# Nanobody mutations against an archaeal thioredoxin-like protein

Target, a thioredoxin-like fold domain-containing protein from Archaea: MTIYLEVITSPNCPHSPRAVRLAQNVLKEMHGVAFQEVSMITSQGMQIAQAYGVNATPAIVLNGRISFVGVPAKKVLQKMLDEELKKETEKNSYFF

Starting nanobody, numbered sequentially along the chain: EVQLVESGGGLVQAGGSLRLSCVASGIGFDLDNMAWYRQPPGNERDWVATIEGDSTRYADSVKGRFTVSRDNAKNTLYLQMNSLEPEDTATYYCWDLRRHIWGQGTLVTVSS

This is the structural model for those sequences.
């Protein structure tokens, strides 16, 4: 099972690159997470940000829900990902 | 295997109405966090509406004319489209924001 981590960014936001680097670093130690940066500089990225209801960048979107706005601490991001992975495992086990 | 299948598209005159359906199939599926997108001919997909739990959000271009809803018992997402305009002509897709799954699309053509 794969959970989806998206970092919504904008080109003039100095904190957006920090959020992307943080996500990349955390994912070096984790499996089962697909990562994508979604930049609002493009029309498509703006459309995706609107669908999630993003009003400020960077935003951490986990399985289609905004989980954090800003740059979380590494341990906070790790905890959020671990909890979401547990939820996905429990859902799949429930339907075996 | 989880699948989304849209239906209800067709040819309609401006000012008319259509209701689109998106039927979800697969074990363990829910419709808690879903969106509608549309792709006008020759253009990128545009966000139309999101339903997340009991909350709904709409693109400005459709606000007041379109309504998203769902029936969890039927695993079906709906898009009610009223006061249709030629600019609403597009292939409409449902999107599962949690699972990142698209449907195949249903074509809506609005004529003058």
């Amino acid at each position: 099972m794969t959970i989806y981590l998206e970092v919504i960014t904008s080109p003039n936001c100095p904190h957006s690159p920090r959020a992307v680097r943080l996500a990349q670093n955390v994912l070096k130690e984790m499996h089962g997470v697909a990562f994508q940066e979604v930049s609002m500089i493009t029309s498509q990225g703006m459309q995706i940000a609107q669908a999630y209801g993003v009003n400020a960048t960077p935003a951490i979107v986990l399985n289609g829900r905004i989980s954090f706005v800003g740059v979380p601490a590494k341990k906070v991001l790790q905890k959020m990902l671990d909890e979401e992975l547990k939820k996905e495992t429990e859902k799949n086990s429930y339907f075996f | 295997e989880v699948q989304l299948v849209e239906s209800g598209g067709g040819l309609v005159q401006a000012g008319g109405s259509l209701r689109l359906s998106c039927v979800a199939s697969g074990i363990g599926f829910d419709l808690d966090n879903m969106a509608w997108y549309r792709q006008p001919p020759g253009n990128e997909r545009d966000w139309v509406a999101t339903i997340e739990g009991d909350s709904t959000r709409y693109a400005d271009s459709v606000k007041g004319r379109f309504t998203v809803s769902r029936d969890n018992a039927k695993n079906t997402l709906y898009l009610q489209m009223n006061s249709l305009e030629p600019e609403d002509t597009a292939t409409y897709y449902c999107w599962d924001l949690r699972r990142h799954i698209w449907g195949q699309g249903t074509l809506v053509t609005v004529s003058s």

Nothing was measured experimentally, and all structures and binding effects are computational predictions.

Candidate 1. T50I was, in a word, worse for predicted binding than the starting design, which served as the baseline, and by a wide margin. T50 in CDR2 had hydrogen-bonded to the backbone of target A51, whereas the mutant could not be placed reliably on the target. Isoleucine is also branched but has no hydroxyl, so losing that bond was a likely cause.

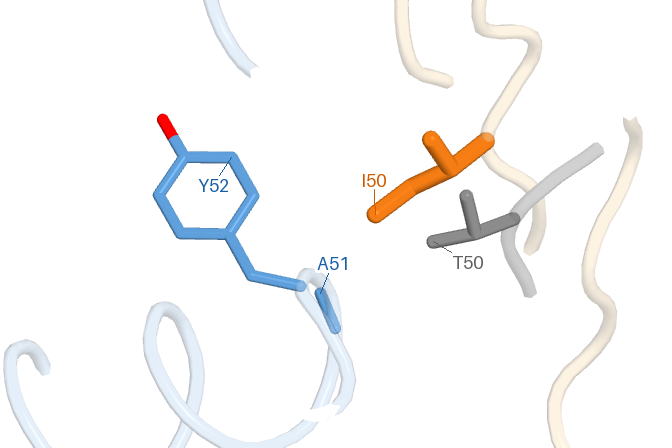
T50I beside target A51 and Y52, with the old side chain gray, the new one orange and target residues blue. Dashes in these pictures mark polar contacts in a single prediction; the text goes by what most predictions agree on, which may be fewer bonds.

Candidate 2. I27K gave reason to expect neither stronger nor weaker binding. I27 in CDR1 had rested against target F95, while lysine made no lasting contact. That hydrophobic contact apparently contributed little, and the baseline was kept.

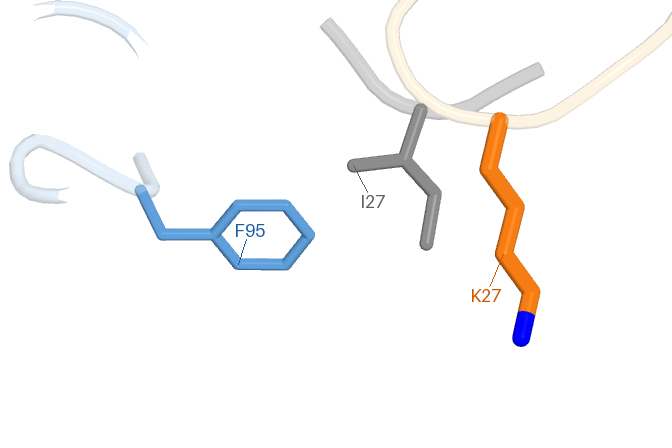
I27K with target F95.

Candidate 3. G28E/L97R made the modelled binder far less sticky toward the target. G28 in CDR1 had no stable contact, and L97 in CDR3 had lain against target Y52. The mutant had no dependable pose. A charge beside the tyrosine ring may have been costly, but so may the loss of a flexible glycine.

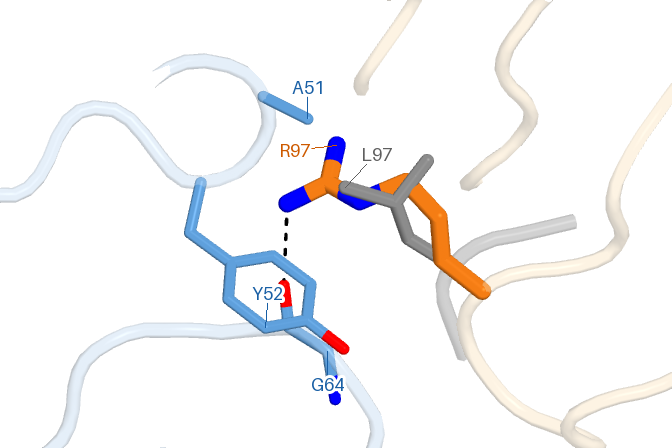
L97R with target A51, Y52 and G64.

Candidate 4. With R98L in place, the binder was predicted to underperform the baseline badly. R98 in CDR3 had packed against target N63 and K91 and formed a salt bridge with E88, despite sharing the charge of K91. With leucine, the binding position became uncertain. This polar patch probably needed a side chain able to pair with E88.

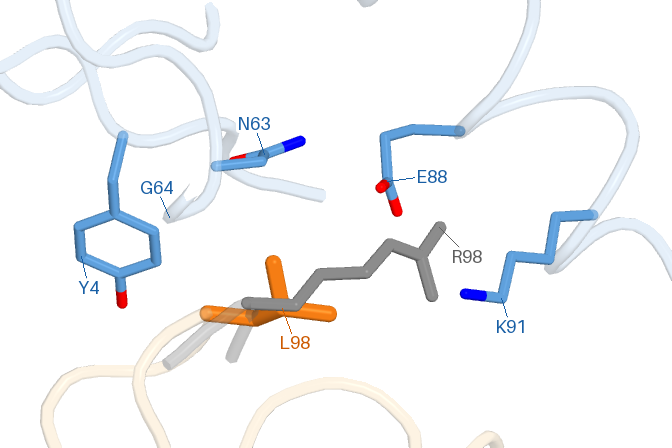
R98L with target Y4, N63, G64, E88 and K91.

Candidate 5. D30E was best summed up as neutral in the predictions and was not kept. D30 in CDR1 had formed a salt bridge with target K91, which the longer glutamate did not maintain. Binder E52 also stopped packing against target R65. Neither contact seemed essential.

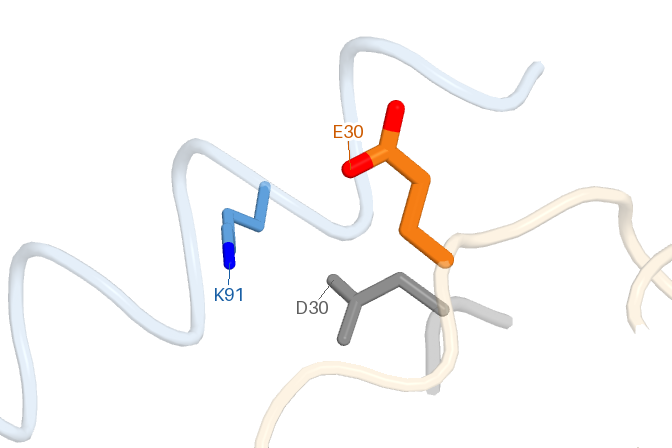
D30E with target K91.

Candidate 6. T50Y was expected to make binding much weaker. No reliable complex emerged to show what replaced the threonine's hydrogen bond to target A51. Tyrosine has a hydroxyl, but at the far end of a bulky ring. Together with T50I, this suggested a need for a small polar side chain.

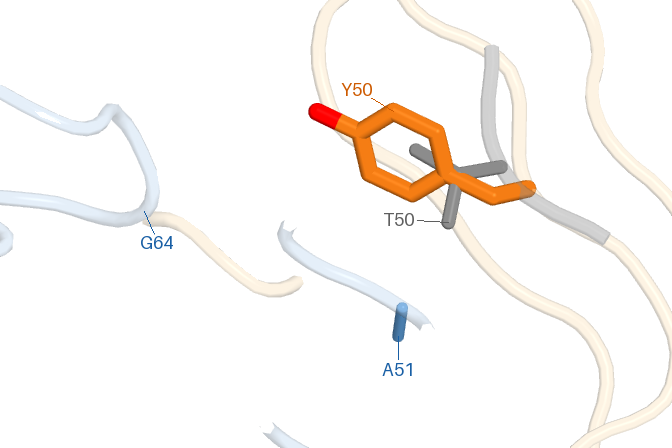
T50Y with target A51 and G64.

Candidate 7. N33R rendered the binder stickier in the model and became the baseline. N33 in CDR1 had hydrogen-bonded to the backbone of target G64. Arginine bonded to the backbone of N63 instead and lay along target R65, while binder E52 lost its packing there. The added reach and packing seemingly outweighed the proximity of like charges.

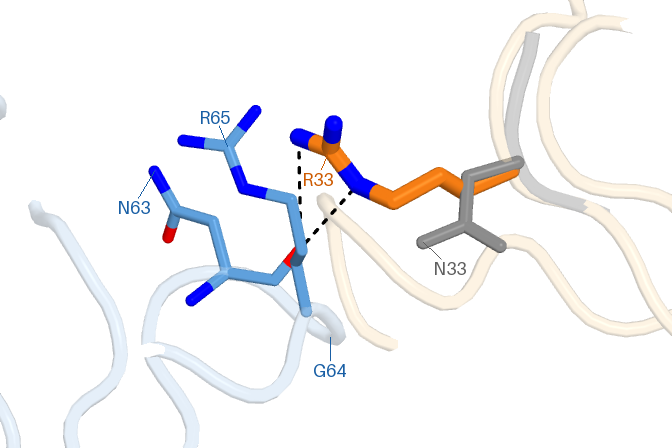
N33R with target N63, G64 and R65.

Candidate 8. With R98T/R99Q, the binder fell short of the baseline in predicted binding. T98 still touched target N63 but lost the arginine's contacts with E88 and K91. Q99 removed a positive charge near target K91, yet only grazed that residue and Y4. Binder D30 also lost its salt bridge to K91. Losing the E88 pairing may have outweighed any relief from repulsion, though the mutations were not separated.

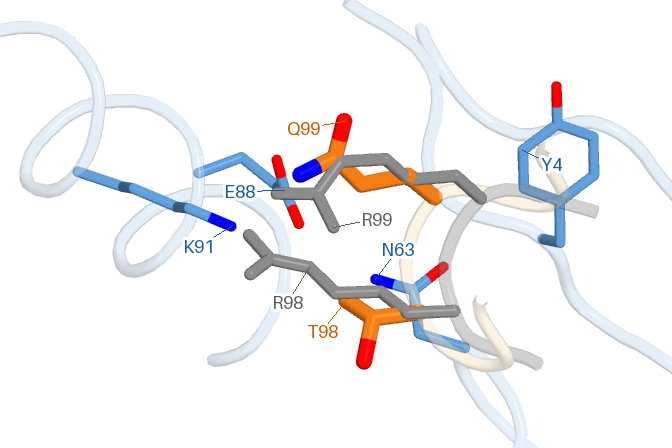
R98T/R99Q with target Y4, N63, E88 and K91.

Candidate 9. The predicted verdict on E52L was "worse". In this baseline, E52 in CDR2 only brushed target R65, and leucine likewise only brushed G64 and R65. Elsewhere, binder R33 gained a salt bridge to target E84, and binder L97 reached target G64. Binder R57 traded a backbone bond from target Y52 to Q50, and framework Y37 left target A51. These mixed shifts did not explain the result, although an acid plausibly suited the surroundings of R65 better.

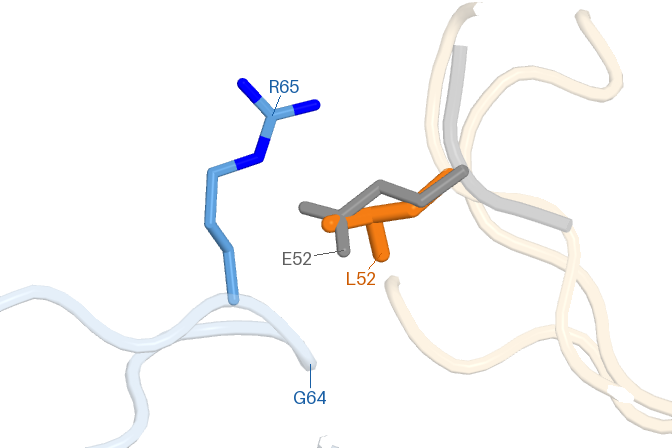
E52L with target G64 and R65.

Candidate 10. R33L/R57L gave grounds to expect weaker binding. L33 packed against target G64 and R65 but could not hydrogen-bond to N63. In CDR2, R57 had bonded to the backbone of target A51 and Y52 and rested on G53, whereas leucine scarcely reached Q50 and G53. Binder D30 and R99 also lost their contacts with target K91. The missing backbone bonds were a plausible cause, but neither mutation could be singled out.

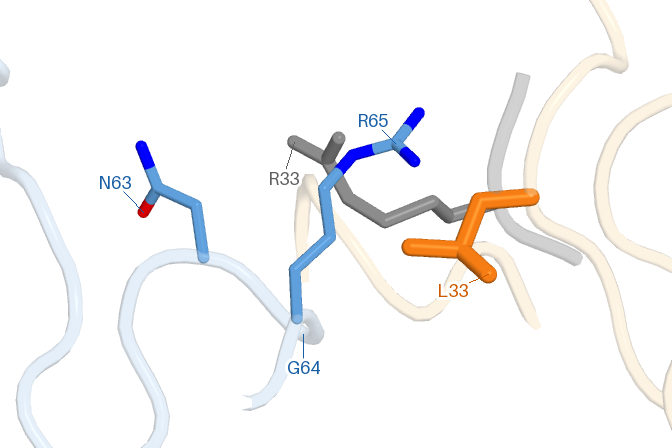
R33L with target N63, G64 and R65.

Candidate 11. H100K left the modelled binder no more or less sticky, and it was not carried forward. H100 in CDR3 had packed against target Y4 and E6 and hydrogen-bonded to E6. Lysine kept the Y4 contact, formed a salt bridge with E6 and hydrogen-bonded to target Y52. Adding a charge pair was apparently not enough for a gain.

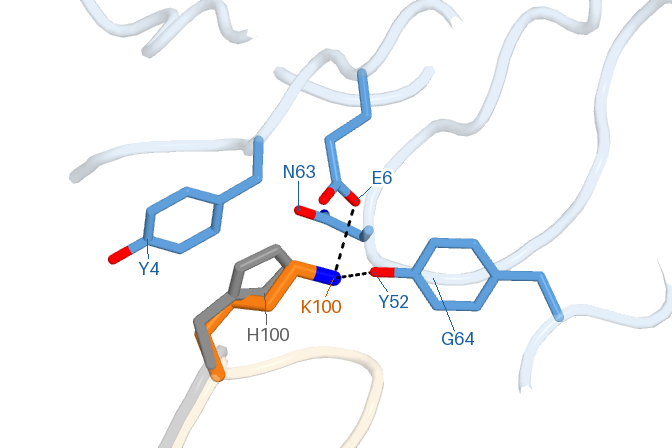
H100K with target Y4, E6, Y52, N63 and G64.

Candidate 12. With R98H in place, the binder was predicted to outperform the baseline and replaced it. Histidine kept the packing against target N63, and both touched and hydrogen-bonded to E88 in place of the salt bridge. It no longer contacted target K91, and framework Y37 lost its contact with target A51. Unlike leucine or the short threonine, histidine engaged E88, and it probably benefited from doing so without arginine's repulsion from K91.

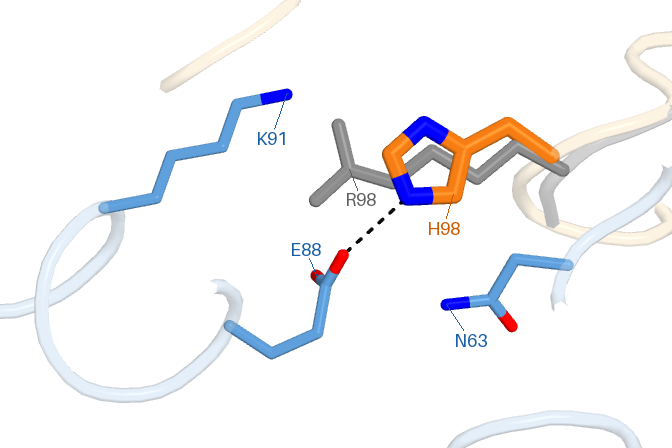
R98H with target N63, E88 and K91.

Candidate 13. L97D could be summed up as far worse for predicted binding. Leucine had packed against target Y52, but the aspartate variant had no trustworthy pose. A short, charged side chain would offer the ring little hydrophobic surface and be costly to shield from water.

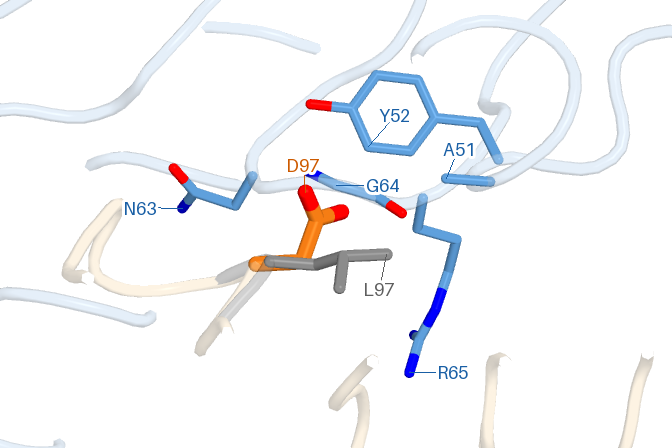
L97D overlaid on the earlier design's pose, with target A51, Y52, N63, G64 and R65.

Candidate 14. L97F/R99S was expected to weaken binding. Phenylalanine spread across target A51, Y52 and G64, where leucine had touched only Y52. Serine removed the positive charge near target K91 and made only glancing contact with Y4. Binder R33 gained a backbone bond to target G64, while binder D32 lost its salt bridge to target R65. The larger ring may have displaced its neighbors, or R99 may have mattered more than its contacts implied.

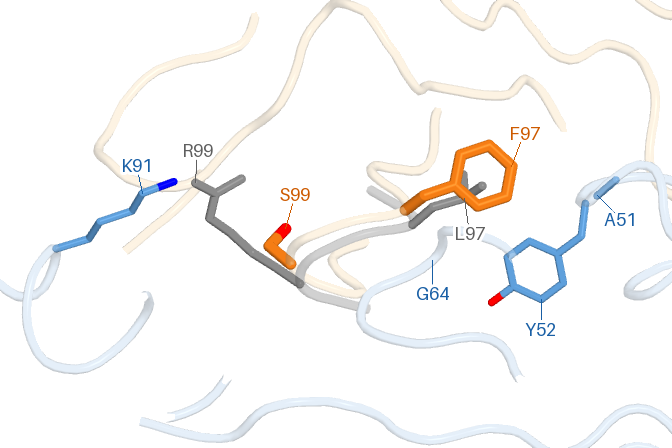
L97F/R99S with target A51, Y52, G64 and K91.

Candidate 15. E52D/R57W made the binder stickier in the predictions and became the baseline. E52 had by now formed a salt bridge with target R65, and aspartate preserved it, although binder D32 lost its own. Where R57 had bonded to the backbone of target A51 and Y52, tryptophan bonded to that of Q50 and A51. Its packing extended from G53 to A51 and Y52. A broad ring with a hydrogen-bond donor plausibly suited this helix end, but the shorter acid may also have helped.

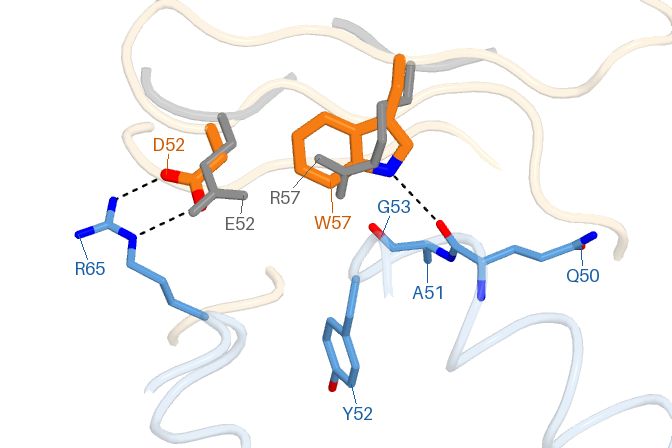
E52D/R57W with target Q50, A51, Y52, G53 and R65.

Candidate 16. With F29A/H100R, the binder was predicted to surpass the baseline and took its place. Position 29 in CDR1 had no persistent target contact before or after. R100 kept the packing against target Y4 and replaced the hydrogen bond to E6 with a salt bridge. Binder D32 regained its bridge to target R65, and binder R33 added packing against target G64. Since lysine had also paired with E6 without a gain, arginine's shape or an indirect effect of F29A on CDR1 may have been responsible.

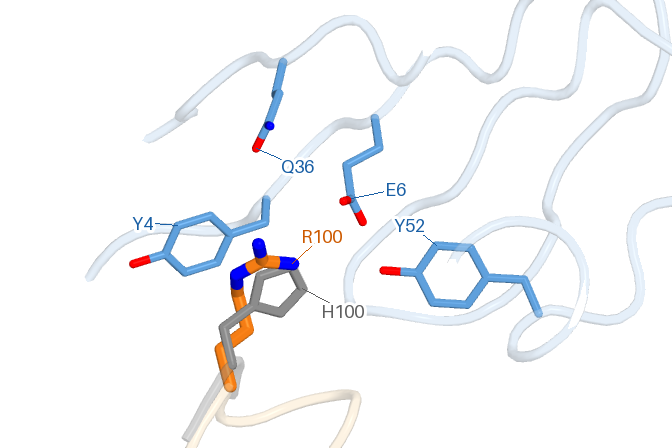
H100R with target Y4, E6, Q36 and Y52.

Candidate 17. The word for L97H was "worse", with a large predicted loss. Histidine still packed against target Y52, as leucine had, so the contacts did not explain the drop. Its polar ring may have suited the site poorly, consistent with every tested replacement of L97 having appeared in a poorer design.

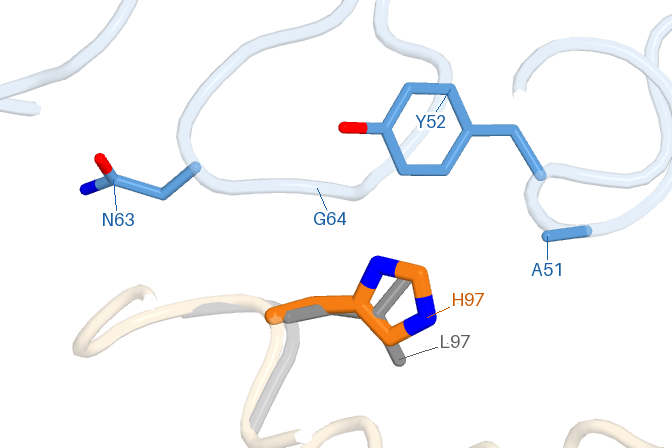
L97H with target A51, Y52, N63 and G64.

The best design was candidate 16, carrying F29A/N33R/E52D/R57W/R98H/H100R. It had a confidently modelled interface and was predicted to bind far better than the starting design.

Final sequence: EVQLVESGGGLVQAGGSLRLSCVASGIGADLDRMAWYRQPPGNERDWVATIDGDSTWYADSVKGRFTVSRDNAKNTLYLQMNSLEPEDTATYYCWDLHRRIWGQGTLVTVSS

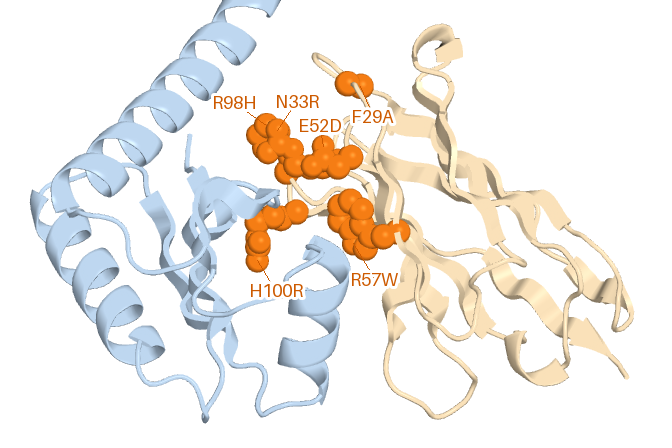
The final complex, with the target pale blue, the binder pale orange and side chains that differ from the start as orange spheres.

Overall, the predictions favored a close fit around target Q50 to G53. The binder supplied this with a small hydroxyl-bearing threonine at 50, a nonpolar leucine at 97 and tryptophan at 57, which was tested only alongside E52D. Framework W47, never varied, bonded to target Q47 through its backbone and packed against target Q50 and A51.

Around target N63 to R65, the predictions favored a long hydrogen-bond donor at binder position 33, with acids at 32 and 52 facing R65. Histidine at 98 suited target E88 and nearby K91. Position 100 accommodated histidine, lysine or arginine against target Y4 and E6, with arginine favored in combination with F29A. Binder contacts from 27 and 30 appeared dispensable.

The changes to avoid were a nonpolar or bulky residue at 50, a polar or charged one at 97, and leucine at 52 or 98. Replacing R99, enlarging L97 and putting leucines at 33 and 57 were also disfavored, though only within paired mutations.